The starting design is a helical minibinder of 94 residues, modelled against the anti-sigma B factor antagonist from Alteromonadales.

Target sequence: MNTESEKHTVLTPENLTIYEALEIQVLFATALTQHQKIEVNLSQVTEIDCAGLQLMVALKRDALKQKKSMIYTAHSREVIALLALFNMTQFFGDPVVL

Starting binder: DEELEEIFKPFFEEMDKEQLKKVVKLLLKDAEKAKSLELFGEPVGLLKKIKERFKKTKESEELQKLAEKANELVEADESDPEEAKKAVKILANN

Modelled complex:
């Protein structure tokens, strides 16, 4: 059995706010122990606050520290607007489709 | 998380006055949410990082009022946890 076949997973959070931050941190930390590549699909995110943006930065940093791959995909309108407000649209290095 | 806060600092330095005003308002709203969850401290960390930017942008009356509210929260957090909780309540009600 080749464990490399389980290298990829997709997480699809519904909201990125201070209310969800701890739960998402735990889910992501667990995914990092089990997978080499983690996709965080943002298509269902209808609410994001500054804590959510801080979380996005922290998760990308945590993956890099463990030499694992993490990407954000399918950015919702709300996520795009917050990134633009902070001038951080390009910070993560992941494609943002308008 | 001090490392995370340092990542945001250059972005805060590049914000124009309208961006800074909007971001500070969002951070103040986050402080209100954090009070209800007893997670006080996280939104204040970013406010501490943009405190120098407040000094540079005190030309707008609206921004000066936001900077005063944010500074009250920062000073309360540094001095006494009970004073920090009071400051968050005052900001949330005003």
């Amino acid at each position: 059995m080749n464990t490399e076949s389980e290298k990829h997973t997709v997480l699809t959070p519904e909201n990125l706010t201070i209310y969800e931050a701890l739960e998402i941190q735990v889910l992501f930390a667990t995914a990092l122990t089990q997978h080499q590549k983690i996709e965080v699909n943002l298509s269902q995110v209808t609410e994001i606050d500054c804590a959510g943006l801080q979380l996005m930065v922290a998760l990308k940093r945590d993956a890099l520290k463990q030499k694992k791959s993490m990407i954000y995909t399918a950015h919702s309108r709300e996520v795009i607007a917050l990134l633009a407000l902070f001038n951080m649209t390009q910070f993560f290095g992941d494609p943002v489709v308008l | 998380d001090e490392e995370l806060e340092e990542i945001f600092k250059p972005f805060f330095e590049e914000m124009d006055k309208e961006q800074l005003k909007k971001v500070v308002k969002l951070l103040l709203k986050d402080a209100e949410k954090a009070k209800s969850l007893e997670l006080f401290g996280e939104p204040v960390g970013l406010l501490k990082k943009i405190k120098e930017r407040f000094k540079k942008t005190k030309e707008s009356e609206e921004l000066q009022k936001l900077a005063e509210k944010a500074n009250e929260l920062v000073e309360a957090d540094e001095s006494d946890p009970e004073e920090a909780k009071k400051a968050v309540k005052i900001l949330a009600n005003n």

The binder's first helix lays Leu4, Ile7, Phe8, Phe11 and Phe12 across a largely nonpolar target surface that includes Leu53, Val57, Phe86, Met88 and Phe91. At the binder's tip, Asp1 and Glu3 form salt bridges with target Arg61, and Glu3 also reaches target Lys65. The second helix runs from target Leu85, past Cys50 and Asp49, to Ile18 and Tyr19, where the third helix joins in.

All structures and outcomes here are computed rather than measured, with each replacement judged by how favorably a structure prediction rates the interface. Each round builds on the best design so far, the incumbent.

## Round 1: Positions 19 and 27

With glutamate in place of Gln19 and aspartate in place of Leu27, the design ranks far lower. In the incumbent, Gln19 hydrogen-bonds to target Asn87 and the backbone of target Leu85, while Leu27 rests on target Cys50. The variant has no reliable predicted placement. Glutamate lacks glutamine's hydrogen-bond donor, and aspartate brings charge to a nonpolar contact, so either could be responsible.

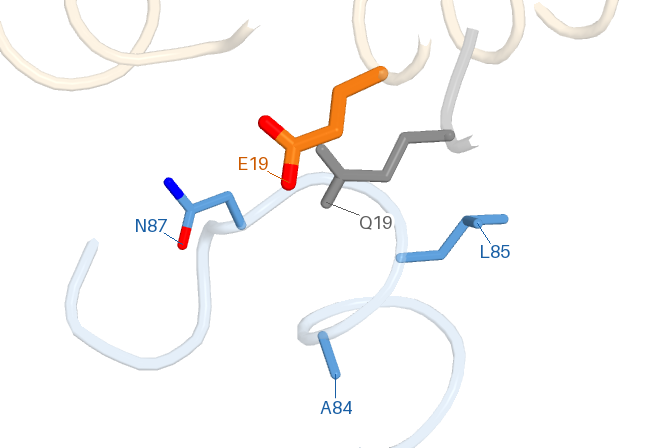
Glutamate in place of Gln19, near target Leu85 and Asn87, with the old side chain gray, the new one orange and target residues blue. Here and below, any dashes link polar atoms that lie close in one sampled model; the description keeps to bonds found in a majority of the models.

## Round 2: Positions 3 and 87

Serine in place of Glu3 and arginine in place of Ala87 leave the rank about the same, and neither is kept. Serine gives up the salt bridges to target Arg61 and Lys65, and binder position 87 makes no lasting contact either way. The bridges from binder Asp1 to target Arg61 and binder Lys33 to target Asp49 also disappear. These charge pairs seem dispensable, although new contacts elsewhere, including binder Ile7 against target Arg61, may compensate.

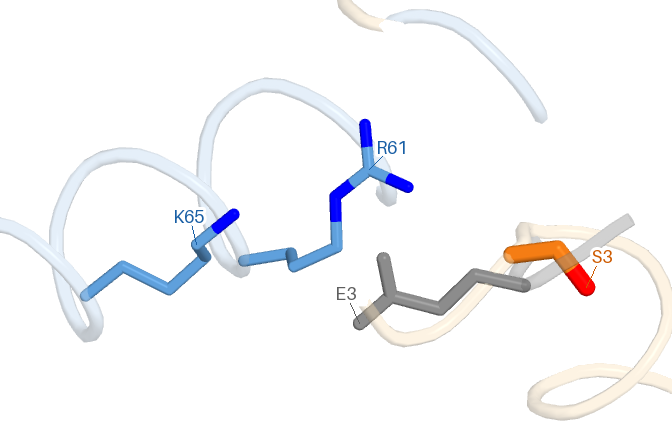
Serine in place of Glu3, with target Arg61 and Lys65.

## Round 3: Positions 4 and 23

Tryptophan in place of both Leu4 and Val23 ranks far lower. Leu4 normally fits against target Gln54, Val57 and Ala58, and Val23 against target Leu85 and Phe86. The prediction no longer settles on a complex, plausibly because one or both sites lack room for an indole ring.

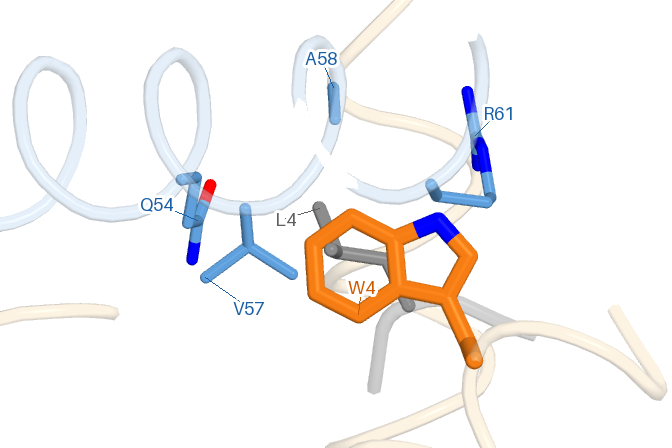
Tryptophan in place of Leu4, beside target Gln54, Val57, Ala58 and Arg61.

## Round 4: Positions 26, 33 and 34

This round puts valine in place of Leu26, isoleucine in place of Lys33 and leucine in place of Ala34, and the result ranks far lower. In the incumbent, Leu26 meets target Cys50, Lys33 lies along target Ile18 and Tyr19 while pairing with Asp49, and Ala34 grazes target Ile18. The variant's placement is uncertain. Two beta-branched side chains may unsettle the second helix, but the three effects cannot be separated.

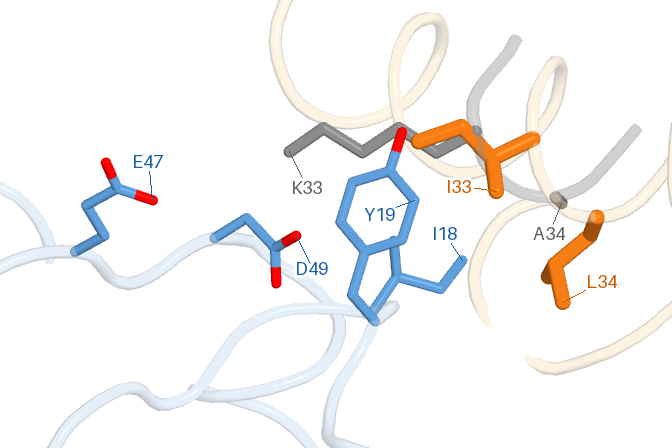
Isoleucine in place of Lys33 and leucine in place of Ala34, near target Ile18, Tyr19 and Asp49.

## Round 5: Positions 8 and 26

Given methionine in place of Phe8 and isoleucine in place of Leu26, the binder ranks lower. The phenyl ring spans target Leu53, Gln54, Val57, Phe86 and Met88, whereas methionine reaches only Leu53 and Phe86. Binder Ile26 keeps the contact with target Cys50 and adds Asp49. Thinner packing at position 8 is therefore the likelier cause, though it is not tested alone.

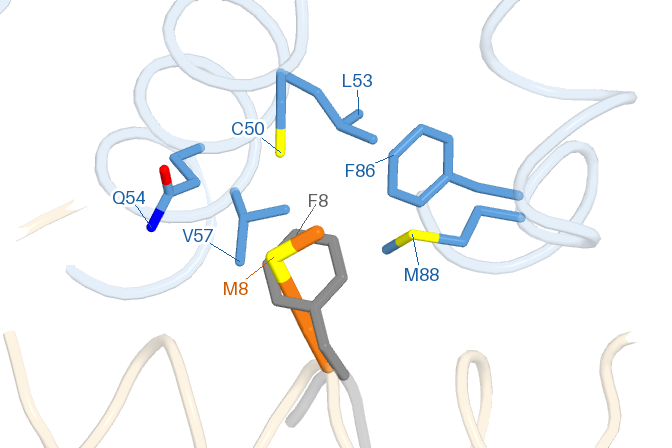
Methionine in place of Phe8, among target Leu53, Gln54, Val57, Phe86 and Met88.

## Round 6: Positions 33 and 37

Phenylalanine in place of Lys33, together with methionine in place of Leu37, ranks far lower. Both original residues lie against target Ile18 and Tyr19. Phenylalanine preserves that packing but cannot pair with target Asp49, and methionine has no consistent contact. Since round 2 loses the same salt bridge without a drop, the lost leucine packing or the bulk of the new ring may matter more.

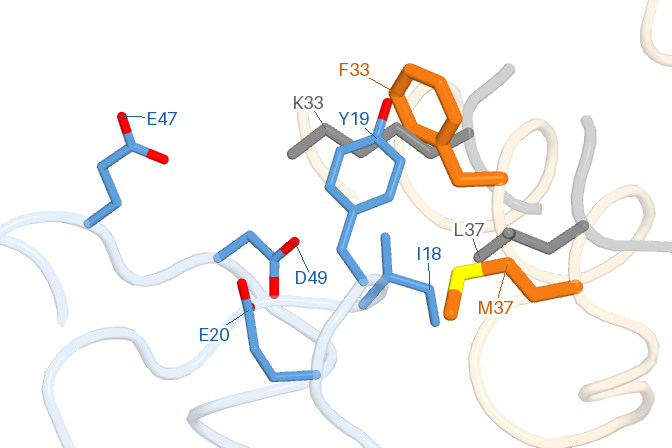
Phenylalanine in place of Lys33 and methionine in place of Leu37, near target Ile18, Tyr19 and Asp49.

## Round 7: Positions 8, 19 and 39

A variant with leucine in place of Phe8, alanine in place of Gln19 and arginine in place of Leu39 ranks lower. Of the ring's partners, leucine retains only target Met88, and alanine forfeits the hydrogen bonds to target Leu85 and Asn87. Binder Arg39 gains a hydrogen bond to the backbone of target Ile18, apparently too little to offset these losses.

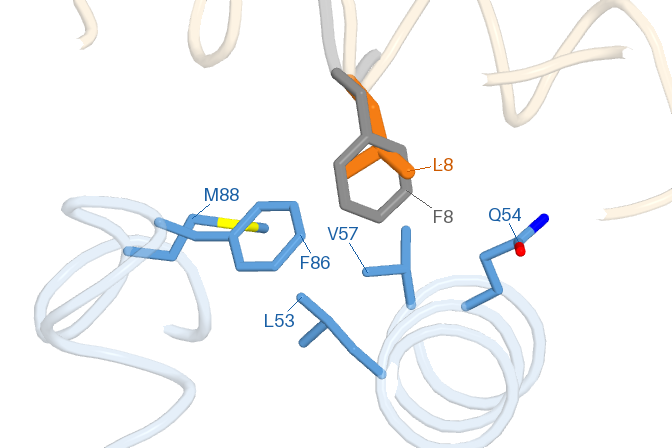
Leucine in place of Phe8, with target Leu53, Val57, Phe86 and Met88.

## Round 8: Positions 8 and 46

Leucine in place of Phe8 is now paired with phenylalanine in place of Leu46, and the design ranks far lower. Both original side chains touch target Gln54, and no dependable arrangement emerges for the variant. The drop exceeds that of round 7, which shares Leu8, suggesting that a ring at position 46 adds crowding. The other replacements differ too, so this is tentative.

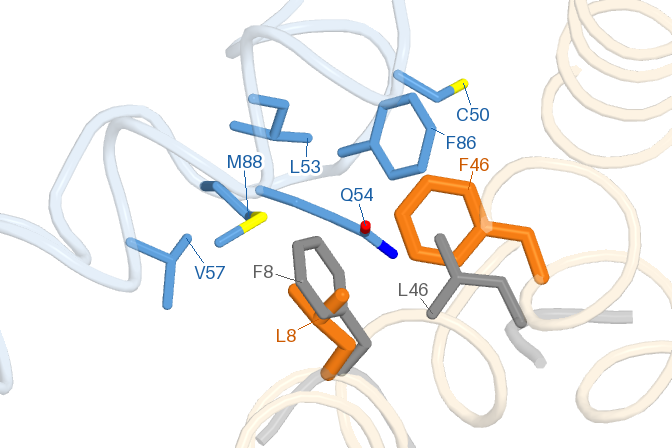
Leucine in place of Phe8 and phenylalanine in place of Leu46, around target Leu53, Gln54 and Val57.

## Round 9: Positions 8 and 36

With glutamate in place of Phe8 and tyrosine in place of Ser36, the binder ranks far lower. Its position on the target becomes uncertain. Ser36 is a loop residue without a regular target partner, so suspicion falls mainly on glutamate: a carboxylate would be costly to bury in the nonpolar site that Phe8 fills.

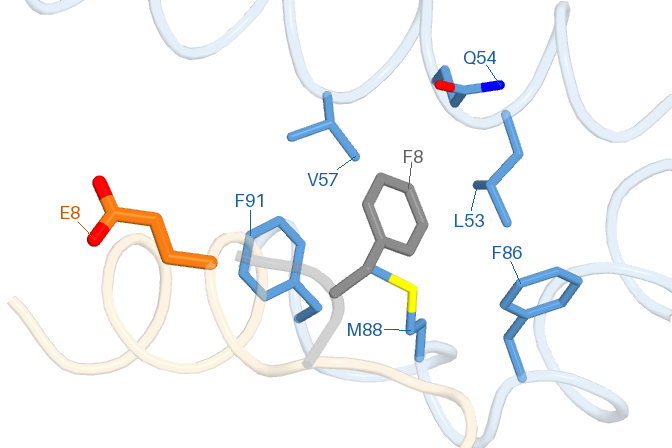
Glutamate in place of Phe8, laid onto the earlier design's pose, with target Leu53, Val57, Phe86, Met88 and Phe91.

## Round 10: Positions 11 and 14

Methionine in place of Phe11 and leucine in place of Glu14 give a design that ranks lower. Phe11 covers target Asn87, Met88 and Phe91, but methionine holds only Met88. Binder position 14 just brushes target Asn87 with either side chain. As at position 8, a flexible chain seems a poor substitute for a broad aromatic face.

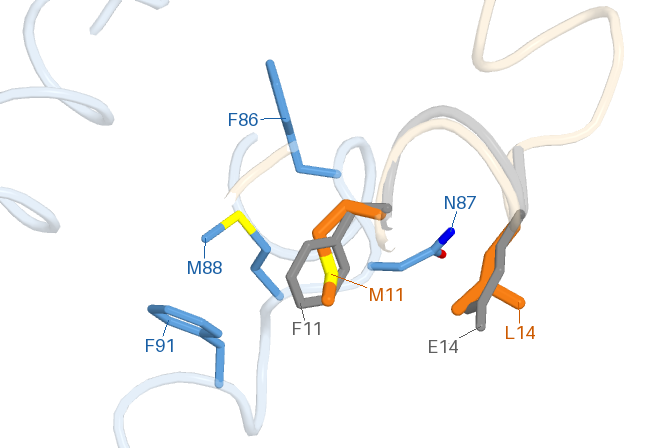
Methionine in place of Phe11 and leucine in place of Glu14, beside target Asn87, Met88 and Phe91.

## Round 11: Positions 12 and 46

The combination of tryptophan in place of Phe12 and valine in place of Leu46 ranks far lower. In the incumbent, still the starting design, Phe12 meets target Phe86 and Leu46 meets target Gln54. The variant's contacts cannot be read with confidence. Tryptophan may be too large, valine too short, or both.

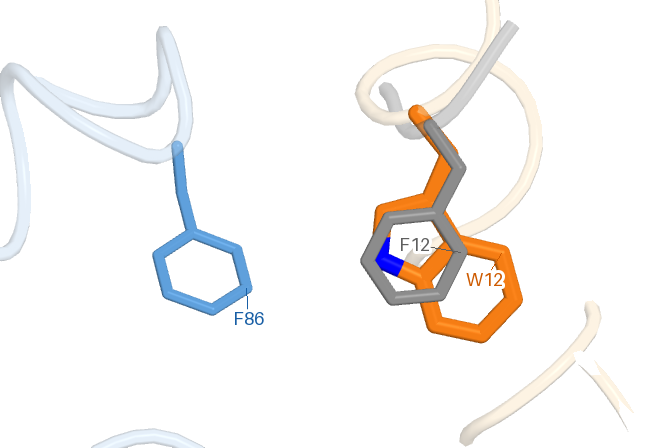
Tryptophan in place of Phe12, next to target Phe86.

## Round 12: Positions 42, 43 and 64

With arginine in place of Glu42, alanine in place of Pro43 and arginine in place of Gln64, the design ranks far higher and becomes the incumbent. Where Glu42 only skims target Gln54, the longer Arg42 hydrogen-bonds to target Gln25. Ala43 lightly touches target Gln54, and binder position 64 has no lasting contact before or after.

Removing proline may let the third helix form and seat more regularly. Consistent with this, binder Leu39 now rests on target Leu22. Binder Asp30 also trades contact with target Cys50 for Ile18, and binder Lys33 loses its salt bridge. All three replacements carry forward, and none can be credited alone.

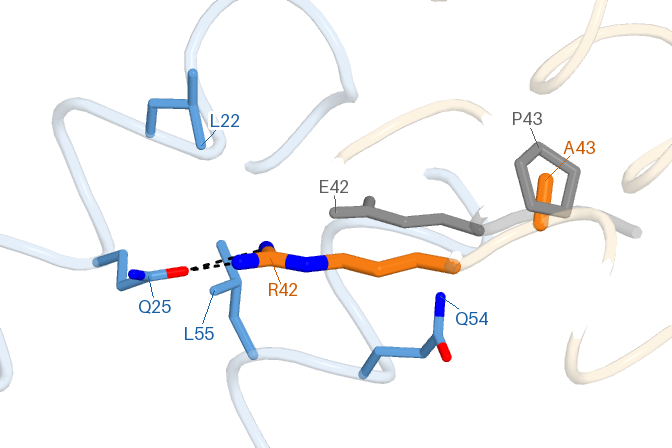
Arginine in place of Glu42 and alanine in place of Pro43, near target Leu22, Gln25, Gln54 and Leu55.

## Round 13: Positions 29, 33 and 71

Arginine in place of both Lys29 and Lys33, with serine in place of Asn71, ranks about level with the new incumbent. Arg29 makes glancing contact with target Asp49, Arg33 keeps target Tyr19 but lets go of Ile18, and Ser71 has no regular partner on the target. The two charge-preserving exchanges appear tolerated, but nothing is carried forward.

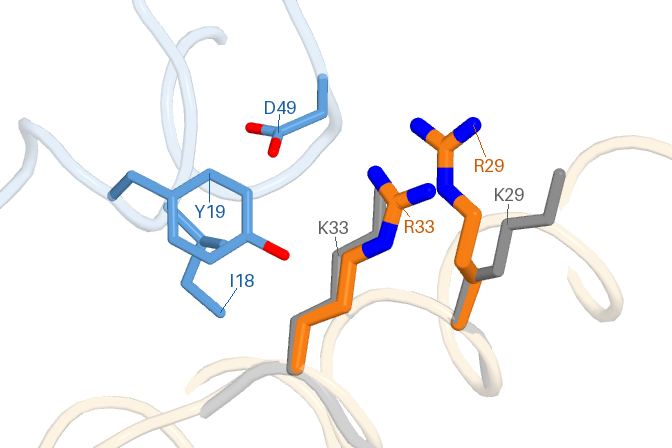
Arginine in place of Lys29 and Lys33, with target Ile18, Tyr19 and Asp49.

## Round 14: Positions 33 and 35

Arginine in place of Lys33 and glutamate in place of Lys35 leave the rank essentially unchanged, so the incumbent stays. Arg33 lies against target Ile18 and Tyr19 as lysine does, probably because both offer a long aliphatic stem. Binder position 35 only grazes target Tyr19 with either charge.

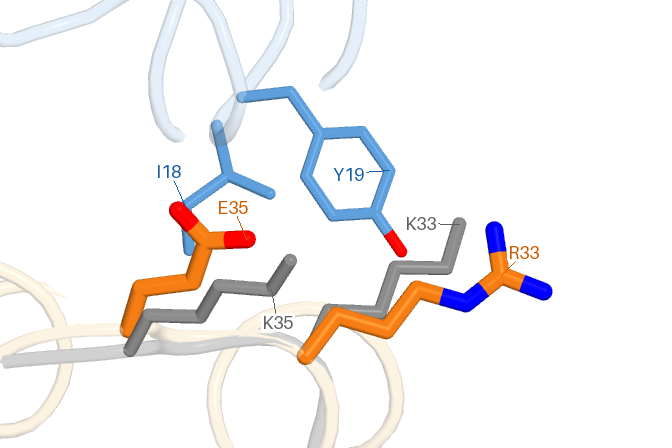
Arginine in place of Lys33 and glutamate in place of Lys35, beside target Ile18 and Tyr19.

## Round 15: Positions 22 and 34

A design with tyrosine in place of Lys22 and glutamine in place of Ala34 ranks far lower. In the incumbent, Lys22 leans on target Leu85 and Ala34 just reaches target Ile18; the variant yields no trustworthy complex. Round 4 also enlarges Ala34 and falls sharply, so this loop may need a small residue, although other replacements could explain both results.

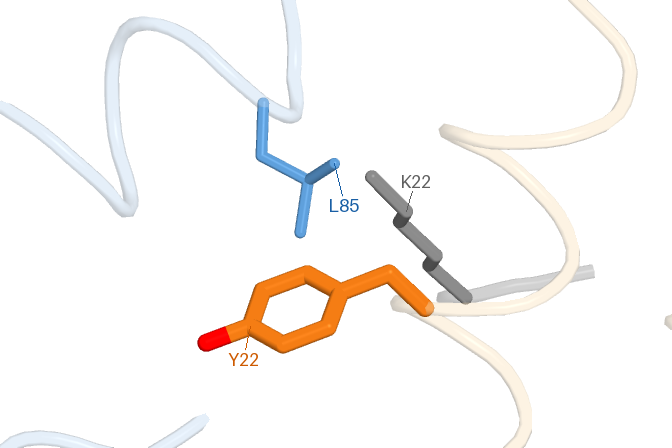
Tyrosine in place of Lys22, next to target Leu85.

## Round 16: Positions 60 and 77

With aspartate in place of Ser60 and phenylalanine in place of Asp77, the binder ranks higher, and both replacements are kept. Position 60 lies in a loop and position 77 in the fourth helix. Neither engages the target consistently before or after, so the contacts do not explain the gain.

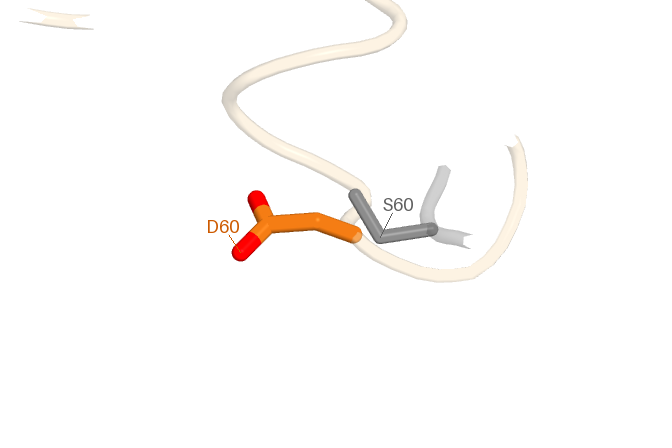
Aspartate in place of Ser60, with no target residue close enough to be drawn.

## The resulting design

The best design overall comes from round 16 and carries Arg42, Ala43, Asp60, Arg64 and Phe77. It ranks far higher than the start, and its interface is predicted with confidence.

Final binder: DEELEEIFKPFFEEMDKEQLKKVVKLLLKDAEKAKSLELFGRAVGLLKKIKERFKKTKEDEELRKLAEKANELVEAFESDPEEAKKAVKILANN

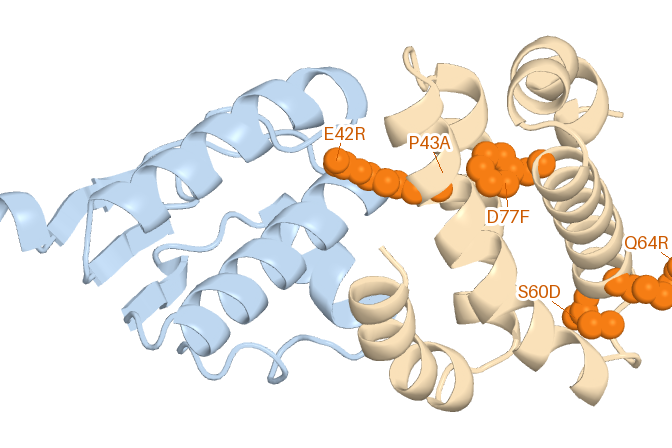
The whole final complex, with the target pale blue, the binder pale orange and side chains that differ from the start as orange spheres.

The predictions favor a binder that covers the target's nonpolar patch around Val57, Phe86, Met88 and Phe91 with aromatic rings. The evidence is strongest for binder Phe8, followed by Phe11: every variant that replaces either ranks lower. Around them, the favored binders keep closely fitting Leu4, Phe12, Val23, Leu26, Leu27 and Leu46, along with the neutral amide of Gln19 for hydrogen bonds to target Leu85 and Asn87.

Toward target Ile18 and Tyr19, either lysine or arginine serves at binder position 33. Beside target Leu22 and Gln25, the predictions favor a third helix with Leu39 for packing, Arg42 for hydrogen bonding and alanine in place of Pro43. The salt bridges at the binder's tip appear to matter less.

The changes to avoid are new charges at nonpolar contacts, the loss of the central phenylalanines, and bulkier rings where a side chain already fits. Because every round combines replacements, each of these preferences for a single position remains an inference.